Mutating a nanobody against a Halorientalis KaiC-like protein

The surface this nanobody covers, on a KaiC-like domain-containing protein from Halorientalis, is made mostly of loops and is rich in acidic residues. It takes in a polar patch near the N-terminus, a loop of serines and aspartates, an acidic loop containing glycine and proline, and another aspartate-bearing loop further along the chain. Every structure and outcome described here is computed, not measured.

Target sequence: MEPELTAQSVQNHPRALVLASTTDVAADDLCVDLLSSDSPDDQHVLSLSYTRRPTQIVDHWQVAHDSLPASMAIVCPEARTDGEPPDGVHTTHVPTSDLTGASIAVSRYLDRWDGDGEPITVCLNSLTELLRDADRDRVFRFLHTITSRCLAVDATVHAHLDPATQDEQTVATVATLFDAVLRREDDTGWTVRT

Starting nanobody: QVQLQESGGGLVQAGGSLRLSCAASGHTSSLLLVGWFRQAPGKEREFVGAIRLKRGRTSYADSVKDRFTISRDNAKNTVYLEMNNLKPEDTAVYYCAATSRRNVRRRLPSNYAYWGQGTQVTVSS

The predicted pose of the binder on its target:
């Protein structure tokens, strides 16, 4: 299934889990499609990033869209800093170990955007990084907090996980927090479970 | 909890103009998007255009772009569809639809929670 059609298949499911290898370029394309609304120039985008630098996130959006969204927020560790962001892009630095600080930063952006009625889309990239460095129960509580905050403001959220880095019970437990699961099938497509 | 009522339909000659109204009542403060759809006999319901209520941003189907205009009167909780240079192929029942959801595909009827009963527009040649 092509990335655009895959994103359309879960449009009525505000919480999506993306299961793919950390090196899979198709997951990057799906990420942008999941973040894209029908109003990309007017929407708000939040990237909670433990992998990509702010400039990479901005560049990846601009490959797909002629302009930046109305606002873009990037919550990332300070080690990811790579210069001054463009106008309309905001960066908040939170250490990887500080899940409470990340939750607060996300909540502040969502609260700021809630009032104007424009689309809000959220990416968490990735649970792979979080599960490596933090206790599984803390990561599950954090994920539950993030997804619940997104639902409260009618935002969509997707999260990335490399299933090869976790036992199947951990993947299954994580999946319970999502309405849809998109799994990478070799080099040819995606399987969607709702 | 939201009711929509279309009005302003009727018979008009080709090249003419018509203005439809979509009046909203009930819990209207939560509405974020109003769309216009139309359905000709034997055809599927198709997207005409939409307006995002907070900022007034509009979008249109290619077949009606530059001929149709959507506007809103906030004081009256009413959305208008101004149709100019009408053609026989514009003949259809016109529906307004609304949603309080922010992340929707505005062209898809299934993404709208509230629907009016429809108003007939007939364009004679």
């Amino acid at each position: 299934m092509e990335p655009e059609l895959t994103a359309q298949s879960v449009q009525n499911h505000p919480r999506a889990l993306v299961l793919a290898s950390t090196t899979d370029v198709a997951a990057d394309d799906l990420c942008v499609d999941l973040l894209s609304s029908d109003s990309p120039d007017d929407q708000h985008v939040l990237s909670l990033s433990y992998t990509r630098r702010p400039t990479q996130i901005v560049d990846h959006w601009q490959v797909a869209h002629d302009s930046l969204p109305a606002s873009m927020a990037i919550v990332c560790p300070e080690a990811r800093t790579d210069g001054e962001p463009p106008d309309g892009v905001h960066t908040t630095h939170v250490p990887t170990s500080d899940l409470t600080g990340a939750s607060i930063a996300v909540s502040r952006y969502l609260d700021r955007w809630d009032g104007d009625g424009e689309p809000i889309t959220v990416c968490l990239n990735s649970l792979t990084e979080l599960l490596r460095d933090a206790d599984r129960d803390r990561v599950f509580r954090f994920l539950h907090t993030i997804t619940s905050r997104c639902l409260a403001v009618d935002a969509t959220v997707h999260a990335h996980l490399d299933p090869a880095t976790q036992d199947e019970q951990t993947v299954a437990t994580v999946a319970t927090l999502f309405d849809a699961v998109l799994r990478r099938e070799d080099d040819t497509g995606w399987t969607v479970r709702t | 909890q939201v009711q929509l009522q279309e009005s302003g339909g009727g018979l008009v000659q080709a090249g003419g103009s018509l203005r439809l109204s979509c009046a909203a009542s009930g819990h209207t403060s939560s509405l974020l998007l109003v769309g216009w759809f139309r359905q000709a006999p034997g055809k599927e319901r198709e997207f005409v255009g939409a307006i995002r209520l907070k900022r007034g941003r509009t979008s249109y189907a290619d077949s009606v772009k530059d001929r149709f205009t959507i506007s809103r009167d906030n004081a009256k909780n009413t959305v208008y569809l101004e149709m100019n240079n009408l053609k026989p192929e514009d003949t259809a029942v016109y529906y307004c639809a609304a949603t309080s959801r922010r992340n929707v595909r505005r062209r898809l009827p299934s993404n709208y929670a509230y629907w009016g009963q429809g108003t007939q527009v007939t364009v004679s040649s």

Residues are numbered sequentially along each chain, without an antibody scheme. At the start, the binder's CDR3 sets Arg102 and Asn103 between the target's Asp114 to Ile120 stretch and its Asp154 loop, while binder Arg105 and Arg106 pair with target Asp38. CDR1 and CDR2 lie along target Asp116 to Pro119, and CDR2 also reaches target Ser39 and Asp42. All mutations are in the binder, and each trial is compared with the best design so far.

The first trial changes arginine 102 to glycine and asparagine 103 to isoleucine, and it comes out behind in the prediction. Arg102 forms a salt bridge with target Asp114 and hydrogen bonds to the target backbone at Asp114, Glu118 and Val153, while Asn103 bonds to it at Ile120 and Asp154. Neither replacement has a side chain that can do this, which may be why the variant cannot be placed reliably.

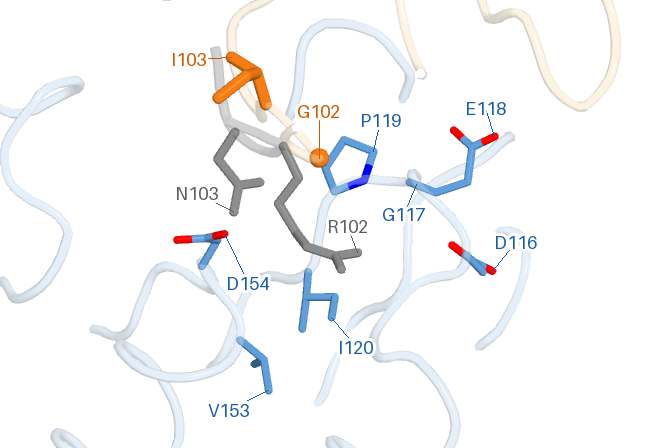
Arginine 102 to glycine and asparagine 103 to isoleucine, with old side chains gray, new ones orange, and target residues including Glu118, Ile120 and Asp154 blue. In every panel, a dashed line is a polar contact in that particular model; a bond that most other predictions lack is treated as absent in the text.

Changing arginine 101 to asparagine and arginine 102 to leucine is predicted to be harmful. Arg101 only grazes target Asp154 here, whereas Arg102 is extensively engaged. Leucine offers bulk without charge or side-chain hydrogen bonds, a plausible cost, but the variant's position is uncertain and the two effects cannot be separated.

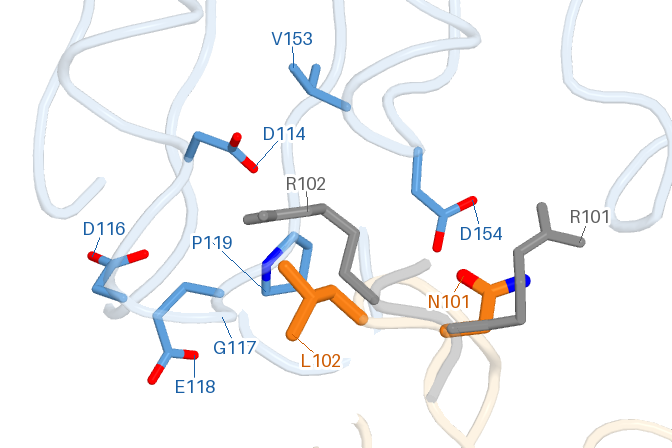
Arginine 101 to asparagine and arginine 102 to leucine, overlaid on the earlier pose near target Asp114, Glu118 and Asp154.

Asparagine 111 to serine is superior by the score and is carried forward. The asparagine in CDR3 merely brushes target Gln11 and Asn12, but serine makes a hydrogen bond to Gln11. The shorter polar side chain seems to fit this spacing better.

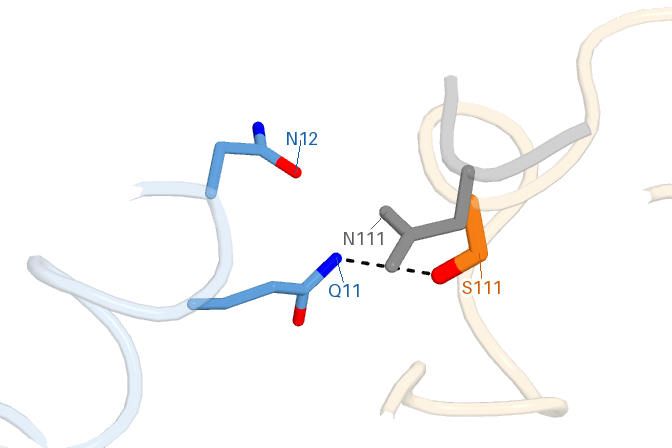
Asparagine 111 to serine beside target Gln11 and Asn12.

Leucine 32 to phenylalanine with leucine 108 to phenylalanine comes out far behind in the prediction. Leu32 in CDR1 rests on target Gly117, and Leu108 skims target Gln11. No dependable complex emerges with the aromatic rings. Crowding against the glycine is one possibility, though either mutation could be responsible.

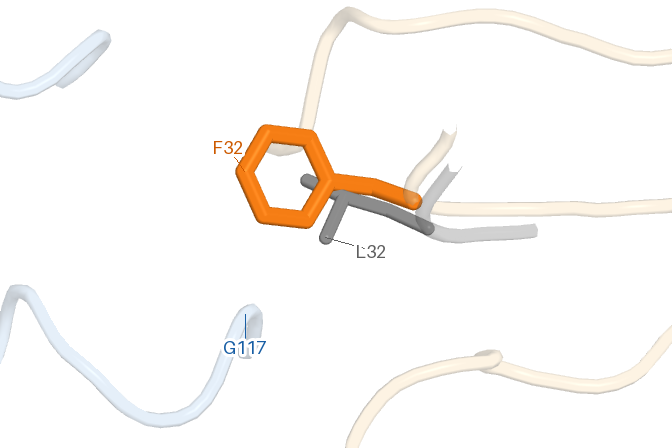
Leucine 32 to phenylalanine beside target Gly117.

The next trial pairs arginine 102 to glycine with arginine 106 to histidine and is predicted to be very harmful. Besides removing the Arg102 side chain, it alters a residue that lies against target Asp38 and hydrogen bonds to both Asp38 and Ser39. Histidine is shorter and mostly neutral, so both acidic patches probably lose a partner, and the binder finds no settled position.

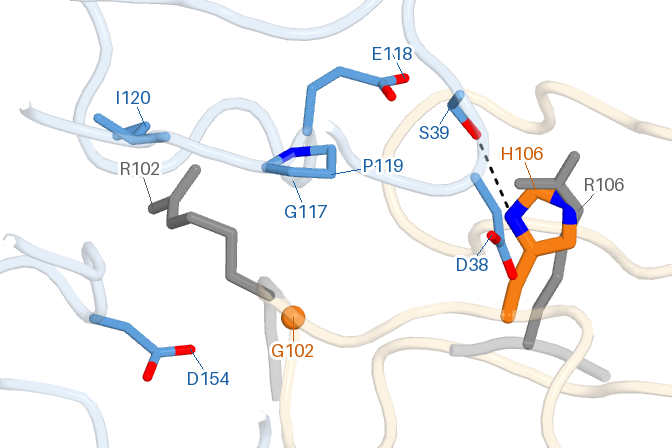
Arginine 102 to glycine and arginine 106 to histidine near target Asp38, Ser39, Glu118 and Asp154.

Arginine 101 to asparagine and arginine 102 to leucine return, now alongside Ser111, and are far inferior by the score. In this background Arg101 has a salt bridge to target Asp154, in addition to the one from Arg102 to target Asp114. Removing both charges may explain why the variant has no convincing placement.

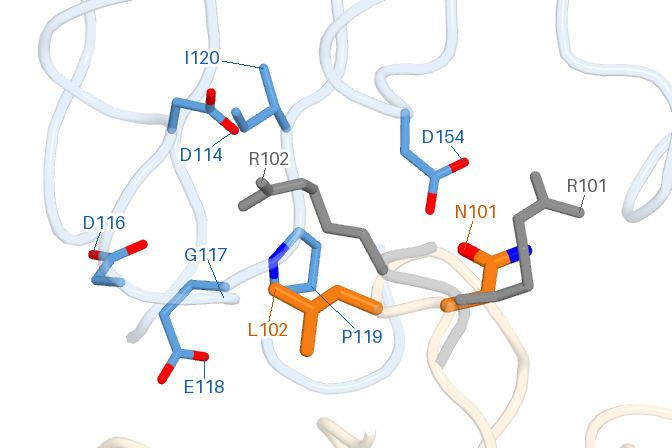
Arginine 101 to asparagine and arginine 102 to leucine, superimposed on the earlier pose by target Asp114, Ile120 and Asp154.

Leucine 32 to isoleucine with serine 110 to glutamate comes out ahead in the prediction, and both are kept. Ile32 sits on target Gly117 as leucine does, while Glu110 gives up serine's faint contact with target Gln11. Elsewhere, binder Arg52 gains a hydrogen bond to the target's Gly117 backbone, and binder Arg57 gains one to target Ser39. CDR2 may be seating better, but neither mutation can be credited alone.

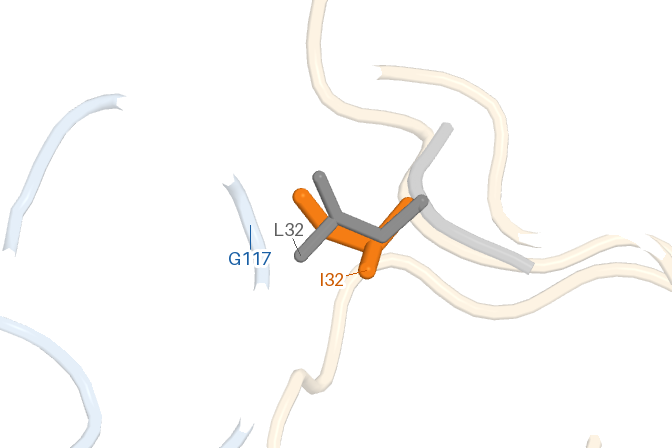
Leucine 32 to isoleucine next to target Gly117.

Serine 100 to threonine is predicted to be harmless but brings no gain, so serine stays. Both residues only just reach target Asp154, and the extra methyl group apparently finds nothing to do.

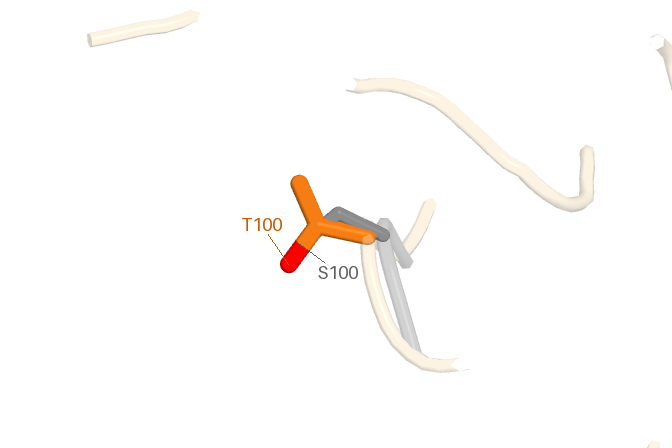
Serine 100 to threonine, with no target residue near enough to draw.

With arginine 52 to asparagine and asparagine 103 to aspartate, the design falls far behind in the prediction. Both original residues lean on target Pro119 and hydrogen bond to the target backbone. The variant's pose is unresolved, but position 52 loses reach and charge, and aspartate would replace a hydrogen bond donor with a negative charge near target Asp154.

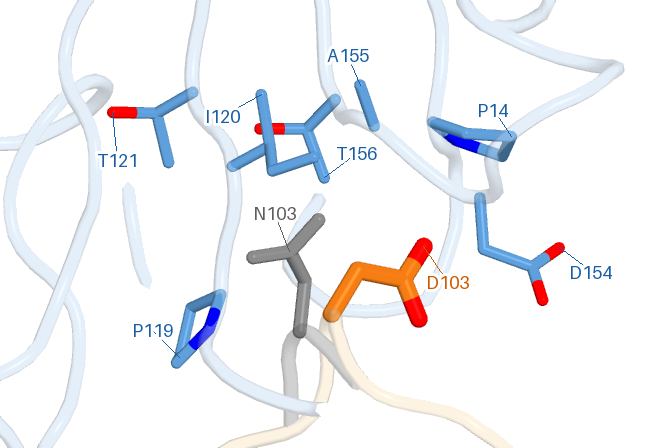
Asparagine 103 to aspartate among target Pro119, Ile120, Asp154 and Thr156.

Arginine 101 to leucine, on its own, is predicted to be very harmful. The arginine lies against target Asp154 and forms a salt bridge with it, while the leucine variant yields no trustworthy complex. This single mutation shows that position 101 matters, probably because its polar surroundings suit a hydrocarbon side chain poorly.

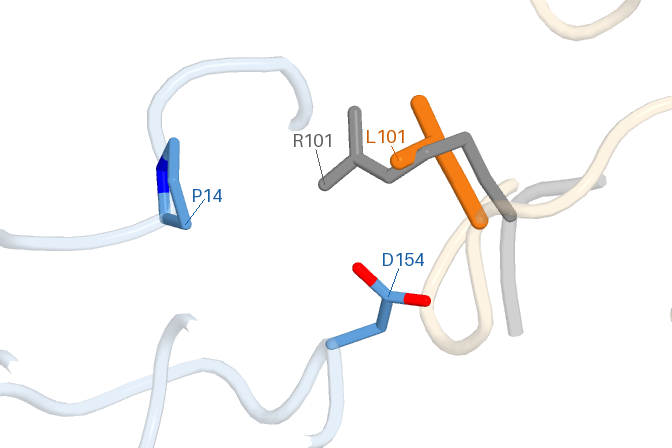
Arginine 101 to leucine near target Pro14 and Asp154.

Combining arginine 52 to leucine with arginine 106 to lysine gives a design that is much inferior by the score. Leucine cannot reproduce the Arg52 hydrogen bond to target Gly117. Lysine keeps the charge of Arg106 but may not match its bonding to target Asp38 and Ser39. Without a reliable pose, the cause stays open.

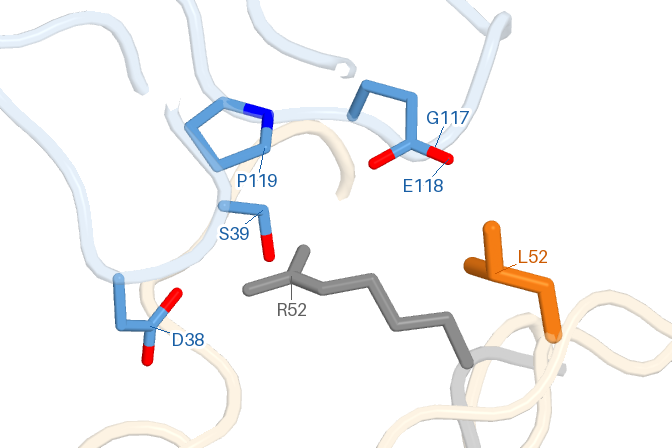
Arginine 52 to leucine near target Asp38, Gly117 and Pro119.

Serine 100 to threonine plus arginine 101 to lysine ends up far behind in the prediction. Lys101 hardly reaches target Asp154, losing the packing and salt bridge, and new bridges from binder Arg55 to target Glu118 and binder Arg105 to target Asp38 do not compensate. Since threonine alone is neutral, lysine is the likely cause, suggesting that charge is not enough at 101.

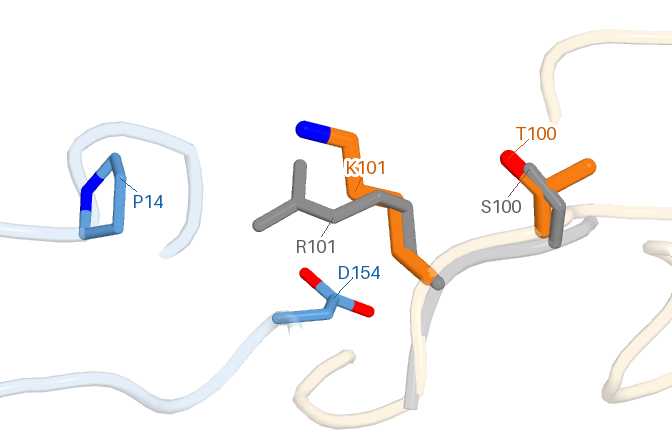
Serine 100 to threonine and arginine 101 to lysine by target Pro14 and Asp154.

Arginine 55 to lysine plus arginine 105 to lysine is predicted to be helpful, making this the best design so far. Where Arg55 rests on target Asp116 and Glu118, Lys55 concentrates on Asp116 and forms a salt bridge. Lys105 trades packing on target Gln11 for glancing contacts. Meanwhile binder Arg102 adds packing on target Asp114, and binder Arg101 swaps its bridge to target Asp154 for a hydrogen bond to target Asn12. The Lys55 bridge is a plausible contributor, though it is not tested alone.

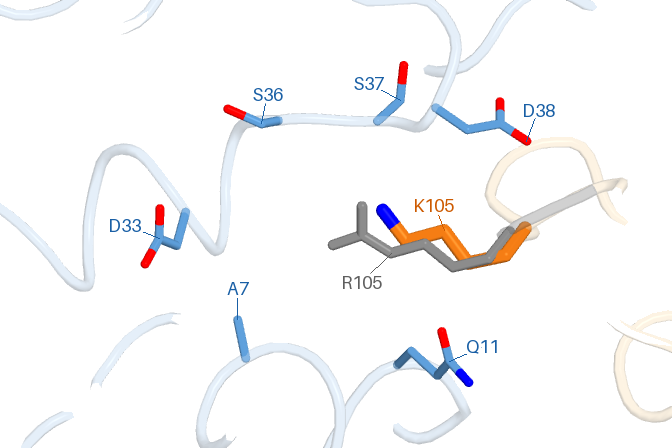
Arginine 105 to lysine near target Gln11, Ser36 and Asp38.

Next come arginine 57 to serine and arginine 101 to glutamate, which together are far inferior by the score. Arg57 forms salt bridges with target Asp42 and Glu118, a span serine cannot cover, and glutamate reverses the charge of the residue bonded to target Asn12. Poorer charge matching could be why no clear binding position is predicted.

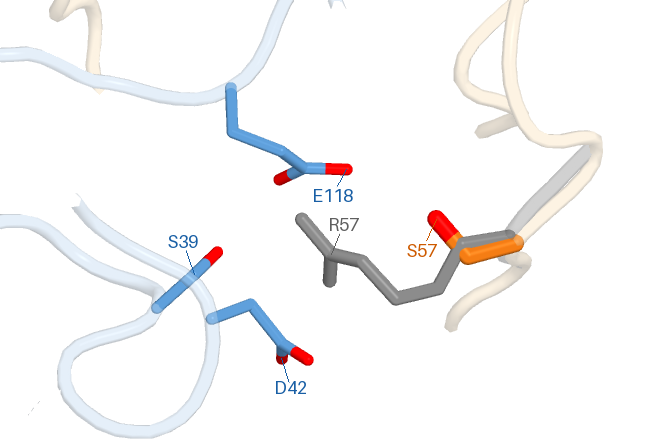
Arginine 57 to serine, laid over the earlier pose with target Ser39, Asp42 and Glu118.

Lysine 105 to arginine with arginine 107 to serine comes out ahead in the prediction, and both are adopted. Unlike the loosely placed lysine, the restored Arg105 lies against target Gln11, bonds to it through its own backbone, and bonds to the backbone of target Ser36. Binder Ser111 also regains its bond to Gln11. Position 107 has no lasting target contact either way, so the contacts point to Arg105, although serine could help indirectly.

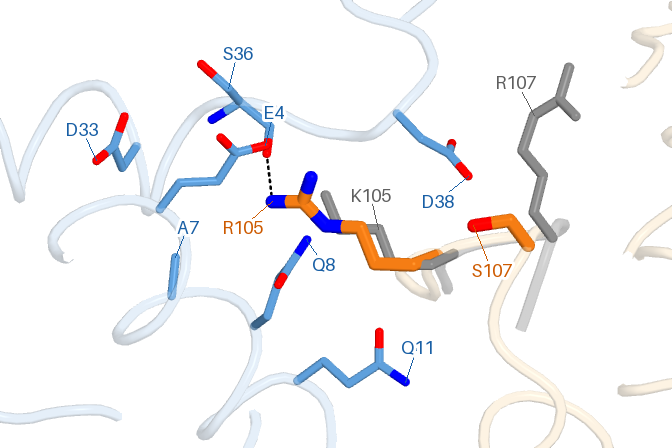
Lysine 105 to arginine and arginine 107 to serine with target Gln11, Ser36 and Asp38.

Lysine 55 to arginine with arginine 106 to serine is predicted to be harmful. Position 55 loses its salt bridge to target Asp116. Ser106 still hydrogen bonds to target Asp38 but lacks arginine's packing and salt bridge, and binder Arg105 stops packing against target Gln11. Any of these losses could contribute.

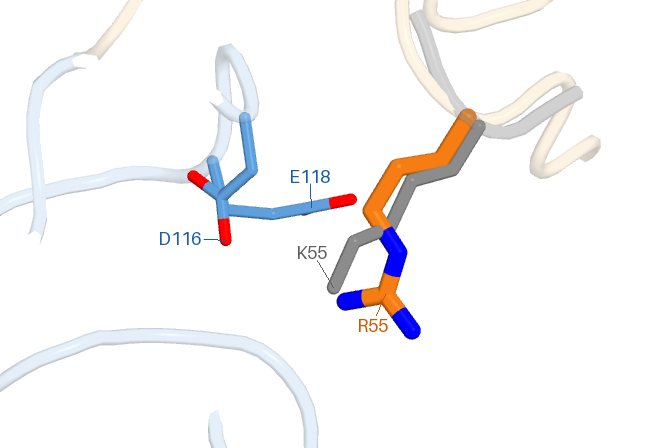
Lysine 55 to arginine beside target Asp116 and Glu118.

Arginine 102 to lysine comes out about level in the prediction, and arginine is retained. Lysine preserves the salt bridge to target Asp114 and the bonds to the target backbone at Asp114 and Val153, while dropping the Glu118 bond and some packing. Binder Asn103 loses its bond to target Ile120, and binder Arg52 gains a bridge to target Asp38. A long, positive side chain appears sufficient here.

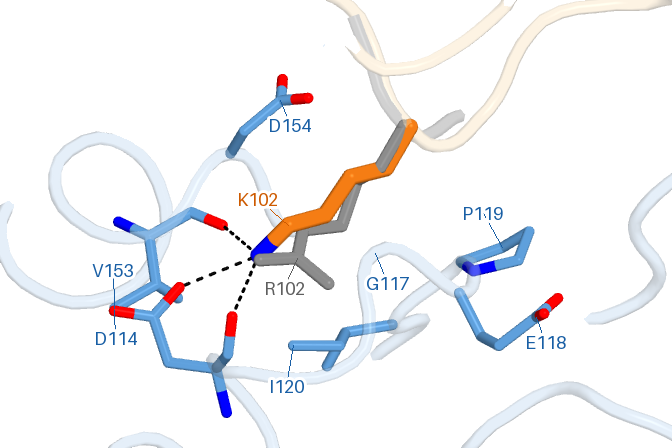
Arginine 102 to lysine among target Asp114, Glu118, Val153 and Asp154.

Isoleucine 32 to leucine with glutamate 110 to glutamine is inferior by the score. Position 32 still rests on target Gly117, position 110 loses only a marginal contact with target Gln11, and the backbone of binder Arg105 loses its bond to Gln11. The contacts at the mutated sites do little to explain the result.

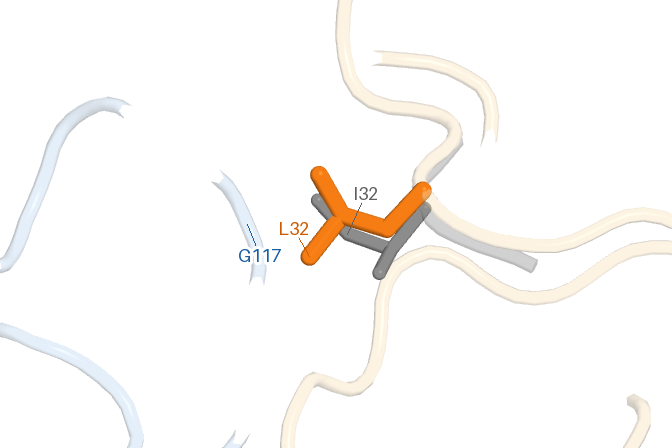
Isoleucine 32 to leucine against target Gly117.

The overall best design, far superior to the start by the score, carries leucine 32 to isoleucine, arginine 55 to lysine, arginine 107 to serine, serine 110 to glutamate and asparagine 111 to serine. Its interface is predicted with confidence.

Final nanobody: QVQLQESGGGLVQAGGSLRLSCAASGHTSSLILVGWFRQAPGKEREFVGAIRLKKGRTSYADSVKDRFTISRDNAKNTVYLEMNNLKPEDTAVYYCAATSRRNVRRSLPESYAYWGQGTQVTVSS

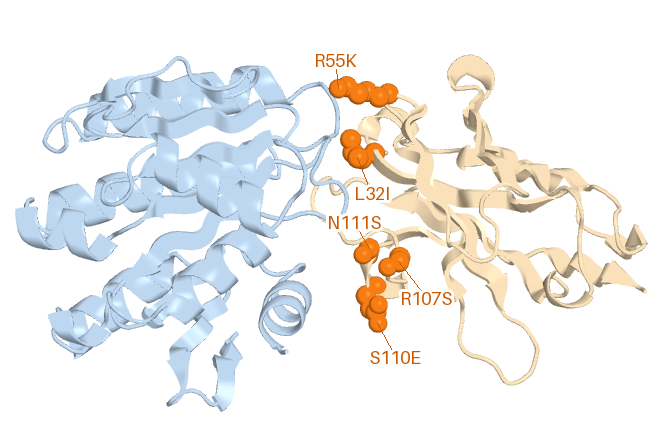
The final complex, with the target pale blue, the binder pale orange and the side chains changed from the start as orange spheres.

Against this target, the predictions favor long, positive side chains that meet carboxylates and also donate hydrogen bonds. CDR3 carries much of the interface: arginine or lysine at 102 for target Asp114, Arg106 for target Asp38, Asn103 for the target backbone, and specifically arginine at 101, which ends up bonded to target Gln11 and Asn12. Arg105 and a small polar serine at 111 also engage target Gln11. With support only from combined mutations, the favored design sets binder Arg52 on target Gly117 and Pro119, binder Lys55 on target Asp116, binder Arg57 between target Asp42 and Glu118, and an aliphatic Ile32 on target Gly117.

The predictions argue against making the binder's arginines at 52, 57, 101, 102 and 106 short or hydrophobic, against acidic residues at 101 or 103, and against the phenylalanine pair at 32 and 108, though most of these are tested only in combination. Even arginine to lysine needs checking site by site, since it is predicted to be harmless at 102 and appears very harmful at 101.